# Substitutions in a nanobody designed against a probable nicotinate-nucleotide adenylyltransferase

The target is a probable nicotinate-nucleotide adenylyltransferase from a Deltaproteobacteria bacterium: MHRRSRRGHRVRIGLFGGTFNPVHAAHLRAAEEVRERCSLDRVEFVVSAVPPHKNASGVAPAEHRRHMLELALEDNPAFVVNTSEIERAGRSYSIDTILAAQARTSAAHFTFVLGADAFAEIESWKRFDEIFARCDVAVLSRPGVTIERPPIAVEKAFCYDSDRRVYVHASGNALAFVPITPLMISASDIRQRCADGRSIRYLVPRAVEEYIAAHGLYVGRAAAS

The starting nanobody, numbered sequentially along its chain: QVQLQESGGGLVQAGGSLRLSCATSTHISDDYNMAWFRQAPGKEREFVAVLMGILRPADYANSVKNRFTISRDNAKNTVYLQMNSLKPEDTAVYYCAARKYGPGVSDEEKYNNWGQGTQVTVSS

The predicted pose of the binder on its target:
């Protein structure tokens, strides 16, 4: 069955990538706001793989991060986990995730969603220019902090559309800076609280909090580093 | 609050073209999705096209894709539906509608601002 509805319009899907170590309230709030603002039917949370030394760092194993996402998203039918990056052999790149999603559901319209910090470093990503050629991009903007311009290396491929307040790529795809509610919640602070024995209540969904406790995640020196 | 007024309907032979206009009472670039719906006699109202204020300018029902184009002229506060290669099946009352951004762009129940409609009749 095609992902398009029986009424004949394209399904609009956001691809929201992250390590989610762990997923927290700021991730969930941002995803809901971008879903509304960009008129998306669904958001896929793309859980990233980690470099070969992931188990020696403060990053929880991918299967734990996946389960925590599933728990966090279970009450919202518009949010789903995308496991393509953790199932892929070798290094995982966002362009590969986008291409795989388009191949899987060619009738859907995709928006690649990323945070402002990731966007600031996007020129270092594999084939980053193709991301703009392949799909729309929504950058989660923090008022007064985010530099709201295309990457310099490819700025000539964009024209600003002042009526829509977006940059339009030569491919016809758009780059938009989407203001979100600025929640000062970070995964690193949550991990530090776990290592310190401090409460993470209300920084994550209750099911995620319980999962962290049940599996002893982020405790001790290895979890804190 | 947005007030909408359609114009440009009429009688056209199959294969012909028409351009519908929807005048809006205020500038609605990135806060509103603007849509066209249509209702043929004895049928439920159906989605035709939407102009989204952010990321993508437009999306279309399969039945009109590549034949219809939705666009806007913000200087005139007007949204257009260019209808080419018209078929008798396109005969309907065409409605302009608006809502704040959000999911369900083709779901008529999400739209809370509607025009009165304009008749399009395509003769064979």
């Amino acid at each position: 069955m095609h992902r398009r509805s029986r009424r004949g319009h394209r399904v609009r899907i956001g691809l929201f990538g992250g390590t989610f170590n762990p997923v927290h309230a700021a991730h969930l709030r941002a995803a809901e706001e971008v879903r509304e603002r960009c008129s998306l039917d669904r958001v896929e949370f793309v859980v990233s793989a980690v470099p070969p030394h992931k188990n020696a760092s403060g990053v929880a194993p991918a299967e734990h991060r996946r389960h925590m996402l599933e728990l966090a998203l279970e009450d919202n039918p518009a949010f789903v986990v995308n496991t393509s990056e953790i199932e892929r052999a070798g290094r995982s790149y966002s362009i590969d995730t986008i291409l795989a999603a388009q191949a899987r559901t060619s009738a859907a319209h995709f928006t690649f969603v990323l945070g402002a910090d990731a966007f600031a470093e996007i020129e270092s990503w594999k084939r980053f220019d193709e991301i703009f050629a392949r799909c729309d991009v929504a950058v989660l903007s923090r008022p007064g902090v985010t530099i709201e311009r295309p990457p310099i290396a490819v700025e000539k491929a964009f024209c600003y559309d002042s009526d829509r307040r977006v940059y339009v790529h030569a491919s016809g795809n758009a780059l938009a800076f989407v203001p979100i509610t600025p929640l000062m919640i970070s995964a690193s602070d949550i991990r530090q609280r776990c290592a310190d024995g401090r409460s993470i209540r209300y920084l994550v969904p209750r099911a995620v909090e319980e999962y962290i406790a049940a599996h002893g995640l982020y405790v001790g020196r290895a979890a804190a580093s | 609050q947005v007030q909408l007024q359609e114009s440009g309907g009429g009688l056209v032979q199959a294969g012909g073209s028409l351009r519908l206009s929807c005048a809006t009472s205020t500038h609605i670039s990135d806060d509103y999705n603007m849509a066209w719906f249509r209702q043929a006699p004895g049928k439920e109202r159906e989605f035709v096209a939407v102009l989204m204020g952010i990321l993508r300018p437009a999306d279309y029902a399969n039945s009109v894709k590549n034949r219809f184009t939705i666009s806007r002229d913000n200087a005139k506060n007007t949204v257009y539906l260019q209808m080419n290669s018209l078929k008798p099946e396109d005969t309907a009352v065409y409605y302009c509608a608006a809502r704040k951004y959000g999911p369900g762009v083709s779901d008529e129940e999400k739209y809370n601002n509607w025009g009165q409609g304009t008749q399009v009749t395509v003769s064979s």

Every structure and binding outcome here comes from a prediction model, and none has been measured.

## Trial 1: D59E

With D59E in CDR2, the nanobody is predicted to bind worse. The original aspartate only grazes the target's H9 and R10, and with glutamate the model cannot settle on a placement for the binder. The charge is unchanged, so the extra methylene may matter, but such faint contacts do not explain the loss. D59 stays.

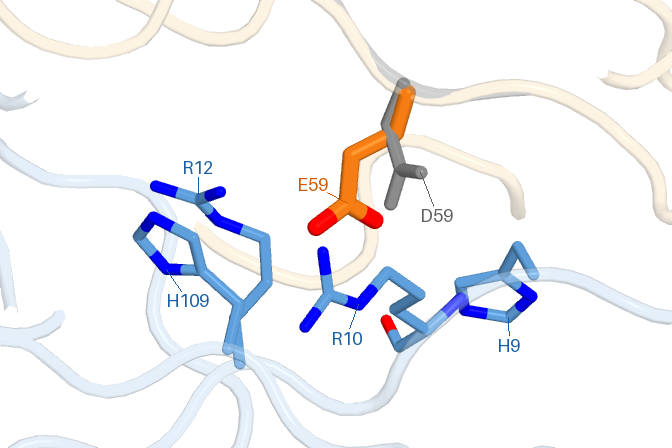
D59E near target H9, R10, R12 and H109, with the variant laid onto the earlier pose, the old side chain gray, the new one orange and target residues blue. Dashes in these pictures mark polar contacts in a single prediction; the discussion ignores those that don't recur across predictions.

## Trial 2: R56S

Computed binding goes up sharply with R56S, also in CDR2. The arginine lies against the target's H109 and hydrogen-bonds to N173. Serine instead hydrogen-bonds to H109 and makes a backbone hydrogen bond with D136, while the binder's V105 gains contact with target R12. This part of the target is rich in arginine, so a small, neutral side chain probably relieves both crowding and charge repulsion. The variant becomes the working design.

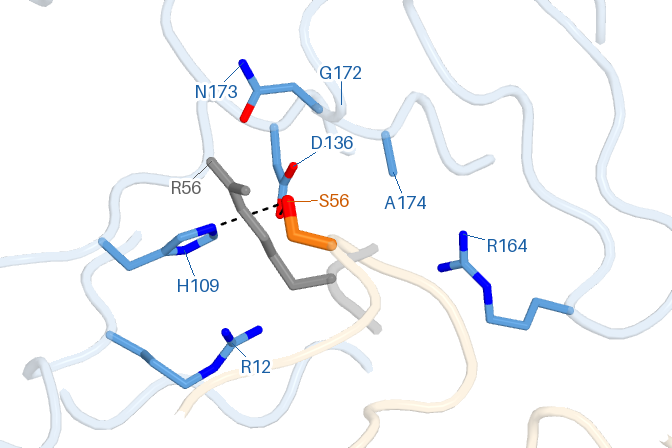
R56S with target H109, D136 and N173 among the surrounding residues.

## Trial 3: S106Y

S106Y, in CDR3, scores below the working design. Serine sits against the target's H9, whereas tyrosine lies against R6 and the binder shifts. In the new pose, binder M52 trades target R12 for S39, and I54 picks up C38 and a backbone hydrogen bond with R37. Meanwhile, N33 loses its hydrogen bond to target S39 and L55 leaves C38. With these neighbours, the ring seems to fit only through a rearrangement that costs more than it returns, and serine is retained.

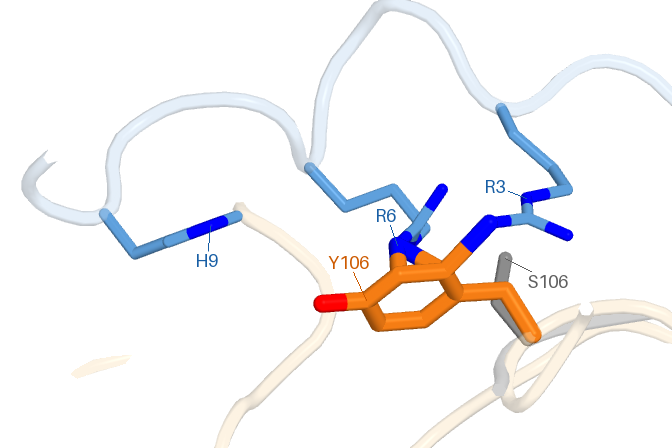
S106Y near target R3, R6 and H9, with the old binder laid onto the new pose.

## Trial 4: D30E, G53D and G102H

Changing all three CDRs at once, through D30E, G53D and G102H, makes the nanobody far less likely to bind, by the model. Beforehand, D30 forms a salt bridge with the target's R165, G53 brushes R164, and G102 uses its backbone to hydrogen-bond with E36 and S39. The variant has no reliable pose. Giving either glycine a side chain could obstruct a close approach or strain its loop, but the substitutions cannot be judged separately. None is kept.

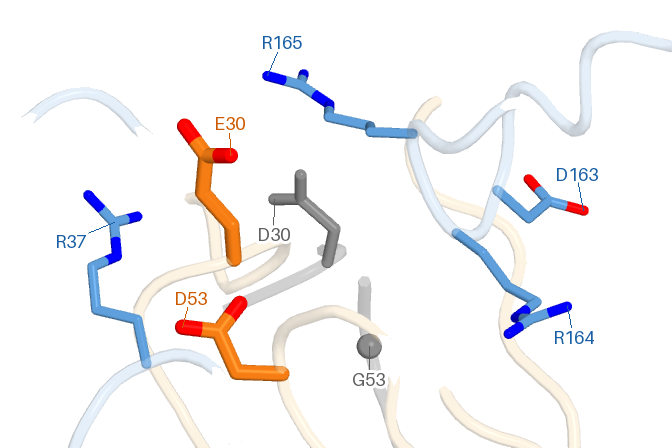
D30E and G53D beside target R37, D163, R164 and R165.

## Trial 5: G104V

The modelled interaction gets much weaker with G104V alone. This CDR3 glycine makes a backbone hydrogen bond with the target's D41, and with valine the model no longer finds a convincing complex. Valine is branched close to the main chain and cannot readily adopt many conformations open to glycine, so the loop probably needs either that freedom or the empty space. G104 remains.

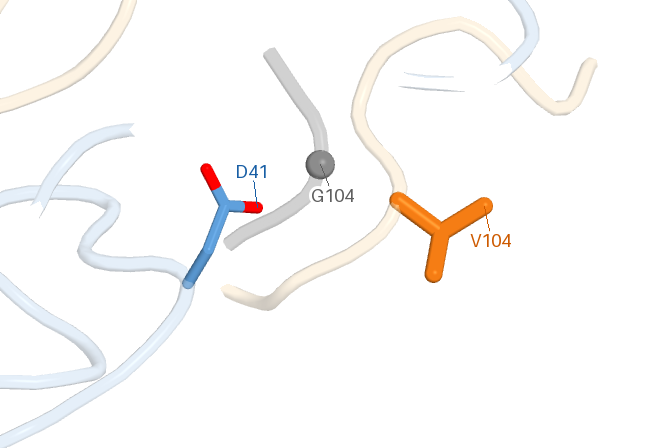
G104V next to target D41.

## Trial 6: E108Y

E108Y leaves computed binding about where it was. Neither glutamate nor tyrosine at this CDR3 position keeps a steady contact with the target, which likely explains why so large a chemical change matters so little. The working design keeps E108.

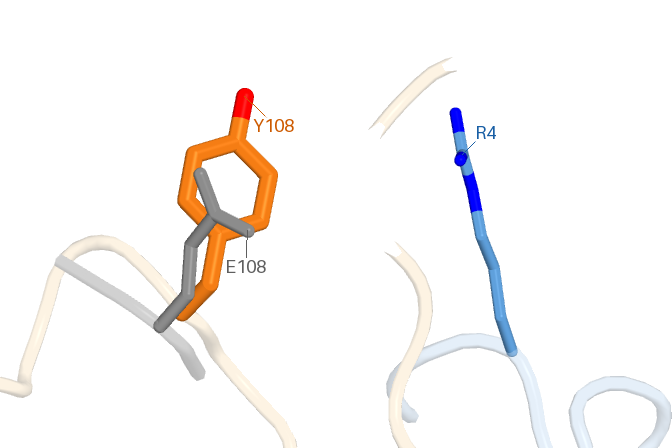
E108Y shown with target R4.

## Trial 7: D30Y

D30Y, in CDR1, scores about level with the working design. The salt bridge to the target's R165 disappears, and the tyrosine rests against R164 and R165 instead. Aromatic rings pack well along arginine side chains, so one interaction may be compensating for the other. The salt bridge appears replaceable, but with nothing gained, D30 stays.

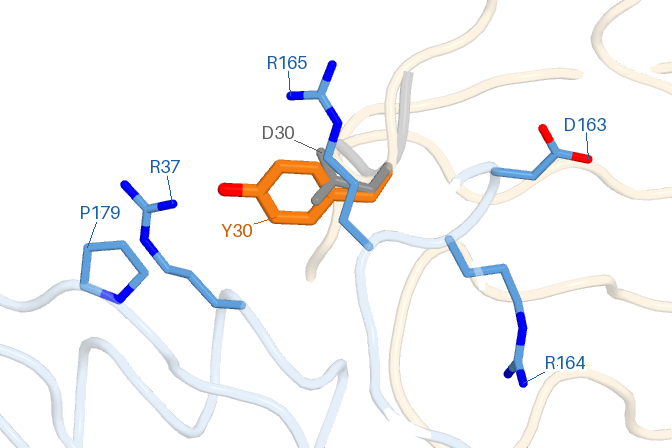
D30Y with target R164, R165 and nearby residues.

## Trial 8: P57T

The nanobody is predicted to bind better with P57T in CDR2. Proline makes only glancing contact with the target's R164 and G172, and threonine is similarly light against R12, H109 and D136. Nearby, binder L55 gains contact with target L175 and loses its backbone hydrogen bond to R164. Threonine's own contacts hardly account for the gain, but removing proline's backbone constraint may let the loop seat differently. P57T joins R56S in the working design.

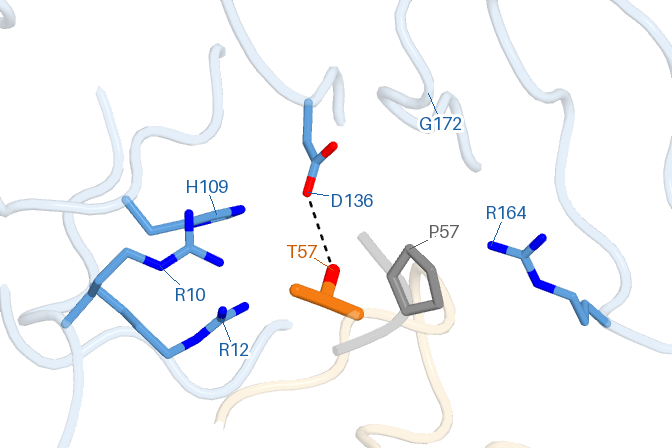
P57T among target R10, R12, H109, D136, R164 and G172.

## Trial 9: D59N, Y101Q and E108T

Computed binding drops steeply when D59N, Y101Q and E108T are combined. In the current working design, D59 touches the target's H9 and holds R10 through both a salt bridge and a hydrogen bond to its backbone. Neutral asparagine keeps only the H9 contact. In CDR3, Y101 lies against target E36 and R37, while glutamine leaves E36 and adds hydrogen bonds to R37. Position 108 still has no lasting contact. The binder also shifts, and its L55 loses target L175.

Losing the grip on R10 is a plausible cause, though this trial does not isolate it. All three substitutions are dropped.

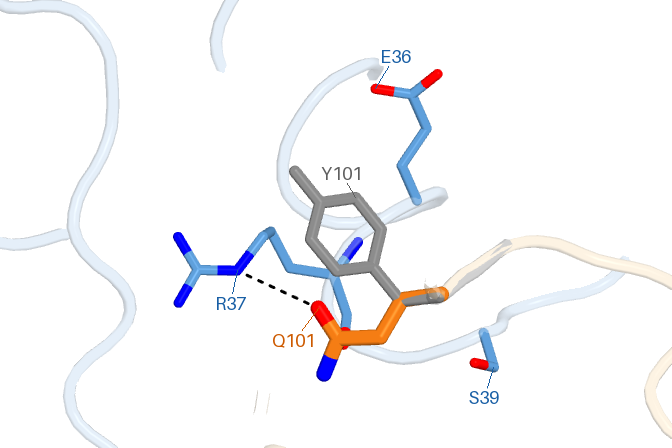
Y101Q beside target E36, R37 and S39.

## Trial 10: E109D

By the model, E109D makes the nanobody about as likely to bind as before. This CDR3 glutamate just reaches the target's R4, and the shorter aspartate has no stable partner, although binder S106 gains a backbone hydrogen bond with target R7. The position seems too peripheral to matter much, and E109 is retained.

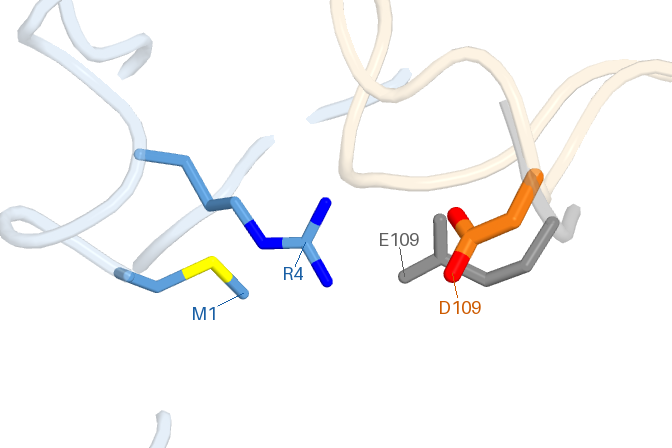
E109D near target M1 and R4.

## Trial 11: I54V

The modelled interaction is essentially unchanged by I54V in CDR2. Both side chains sit against the target's R37, so isoleucine's extra carbon appears dispensable. Binder D59 loses its contact with target H9 at no evident cost. The working design keeps isoleucine.

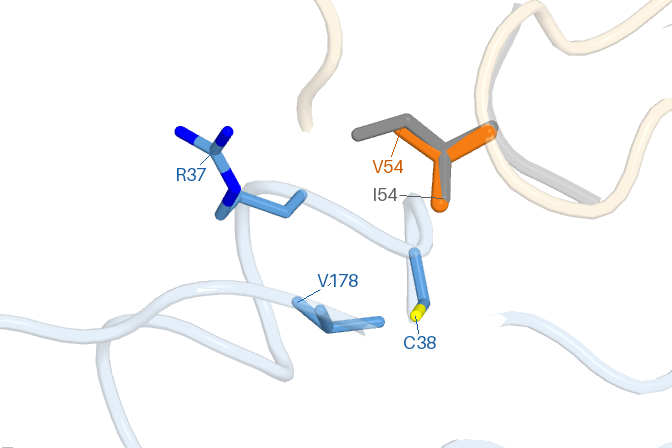
I54V with target R37, C38 and V178.

## Trial 12: D59F

D59F scores far below the working design. Phenylalanine gives up the aspartate's salt bridge and hydrogen bond to the target's R10, along with the H9 contact, and lies against R12 and H109 instead. Binder L55 again loses target L175. The new packing apparently cannot replace the polar anchor. Since glutamate also fared worse, albeit in the starting design, the position seems to need aspartate's length as well as its charge. D59 is kept.

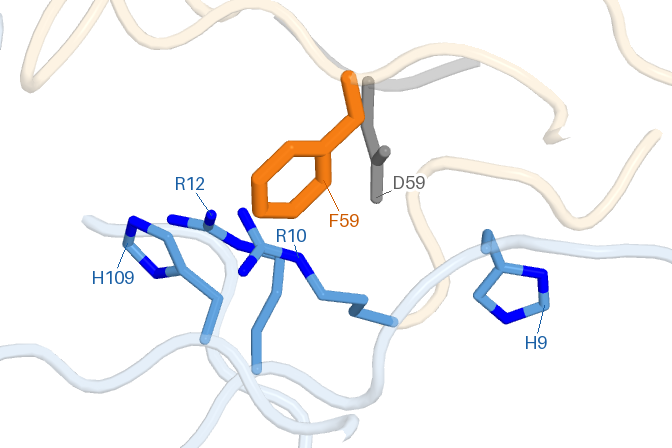
D59F among target H9, R10, R12 and H109.

## Trial 13: D107F

With D107F in CDR3, the nanobody is predicted to bind much worse. The aspartate has no persistent target contact, and phenylalanine only skims R4 and H9, yet the pose moves. Binder I54 and L55 gain backbone hydrogen bonds with target R37 and R164, respectively, while Y101 loses E36. These exchanges do not explain so large a loss. D107 may help shape CDR3 or offset the target's positive charge from a distance, and it stays.

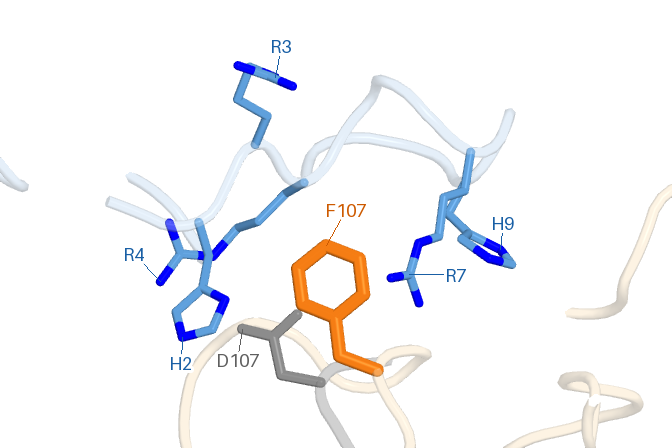
D107F near target H2, R3, R4, R7 and H9.

## Trial 14: M52A, I54V and S106Y

Computed binding goes up when M52A and I54V in CDR2 are combined with S106Y. M52 lies against the target's R12 and S39, whereas alanine scarcely reaches R12. V54 keeps the contact with R37 and adds both C38 and a backbone-to-backbone hydrogen bond with R37. Y106 gives up serine's hydrogen bond to H9 but spreads across H9, R10 and R12.

Elsewhere in the binder, L55 regains its backbone hydrogen bond to target R164 while leaving C38, and T57 settles against H109. D59 loses contact with H9 and its hydrogen bond to the R10 backbone, but keeps the salt bridge.

On their own, I54V made no difference and S106Y scored below an earlier working design. Trimming M52 may open room beside R12 for the tyrosine, but M52A is never tested alone, and P57T has also arrived since trial 3. The gain belongs to the combination, and all three enter the working design.

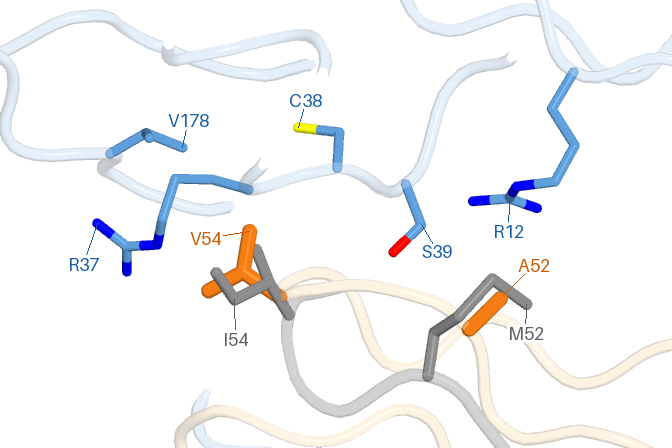
I54V and M52A with target R12, R37, C38, S39 and V178.

## Trial 15: L55W, Y101H and P103T

Together, L55W, Y101H and P103T make the modelled interaction far weaker. L55 nestles against the target's D136, A174, L175 and A176. Tryptophan keeps A176 and the backbone hydrogen bond to R164, but otherwise moves over to R165, V166, F177 and V178, suggesting that it is too large for leucine's site. H101 exchanges tyrosine's packing against R37 for a hydrogen bond to S39, and T103 rests against D41, which proline only grazed.

Binder V54 also loses target C38. In the framework, N74 loses a backbone hydrogen bond to target D163, and D73 moves away from that like charge. No single substitution can be blamed, and none is carried forward.

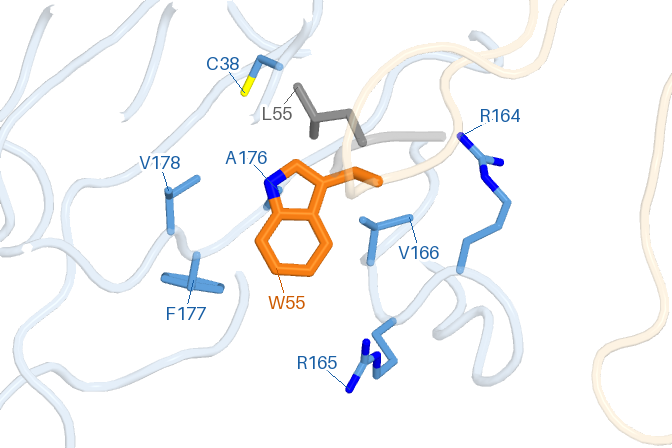
L55W with target R164, R165, V166, A176, F177 and V178 among its neighbours.

## The final design

The best design carries M52A, I54V, R56S, P57T and S106Y. It is predicted to bind far better than the starting nanobody, and the model is confident of its interface.

Its sequence is: QVQLQESGGGLVQAGGSLRLSCATSTHISDDYNMAWFRQAPGKEREFVAVLAGVLSTADYANSVKNRFTISRDNAKNTVYLQMNSLKPEDTAVYYCAARKYGPGVYDEEKYNNWGQGTQVTVSS

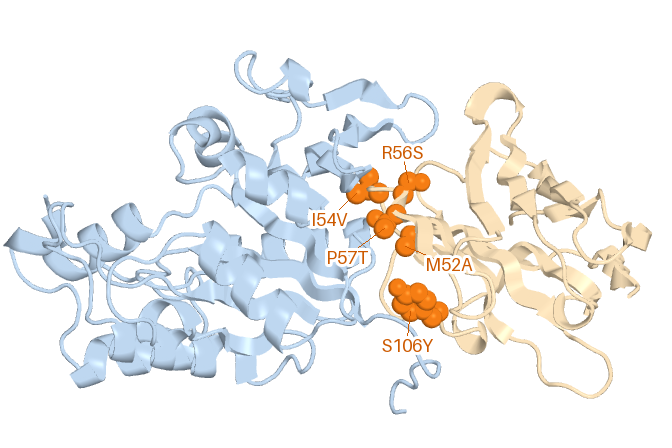
The final complex, with the target pale blue, the binder pale orange and the side chains that differ from the start as orange spheres.

## What this target wants from a binder

The predictions favor a CDR2 built from compact side chains. Valine or isoleucine at 54 suits the target's R37, and leucine at 55 fits the strand residues A174 to A176. Small hydroxyl-bearing residues do better at 56 and 57 than the original arginine and proline. In the final model, S56 meets target R164, while T57 lies against H109 and hydrogen-bonds to D136. Position 59 favors aspartate, paired with target R10.

In CDR3, the favored design keeps Y101 against target R37, and glycines at 102 and 104 whose backbones bond to E36, S39 and D41. V105 and Y106 cover target R12, although the tyrosine is favored only in the company of the later CDR2 substitutions, including alanine at 52. Binder N33 and the framework's F47, R72 and N74 add contacts that are not tested here. Position 30 accepts aspartate or tyrosine beside target R165, and 108 and 109 tolerate the single changes tried.

The predictions argue against arginine at 56, a longer or aromatic residue at 59, valine at 104, and phenylalanine in place of D107, even though that aspartate has no steady contact. Enlarging G53, L55 or G102, or replacing Y101, also calls for caution, though that evidence comes only from combined substitutions.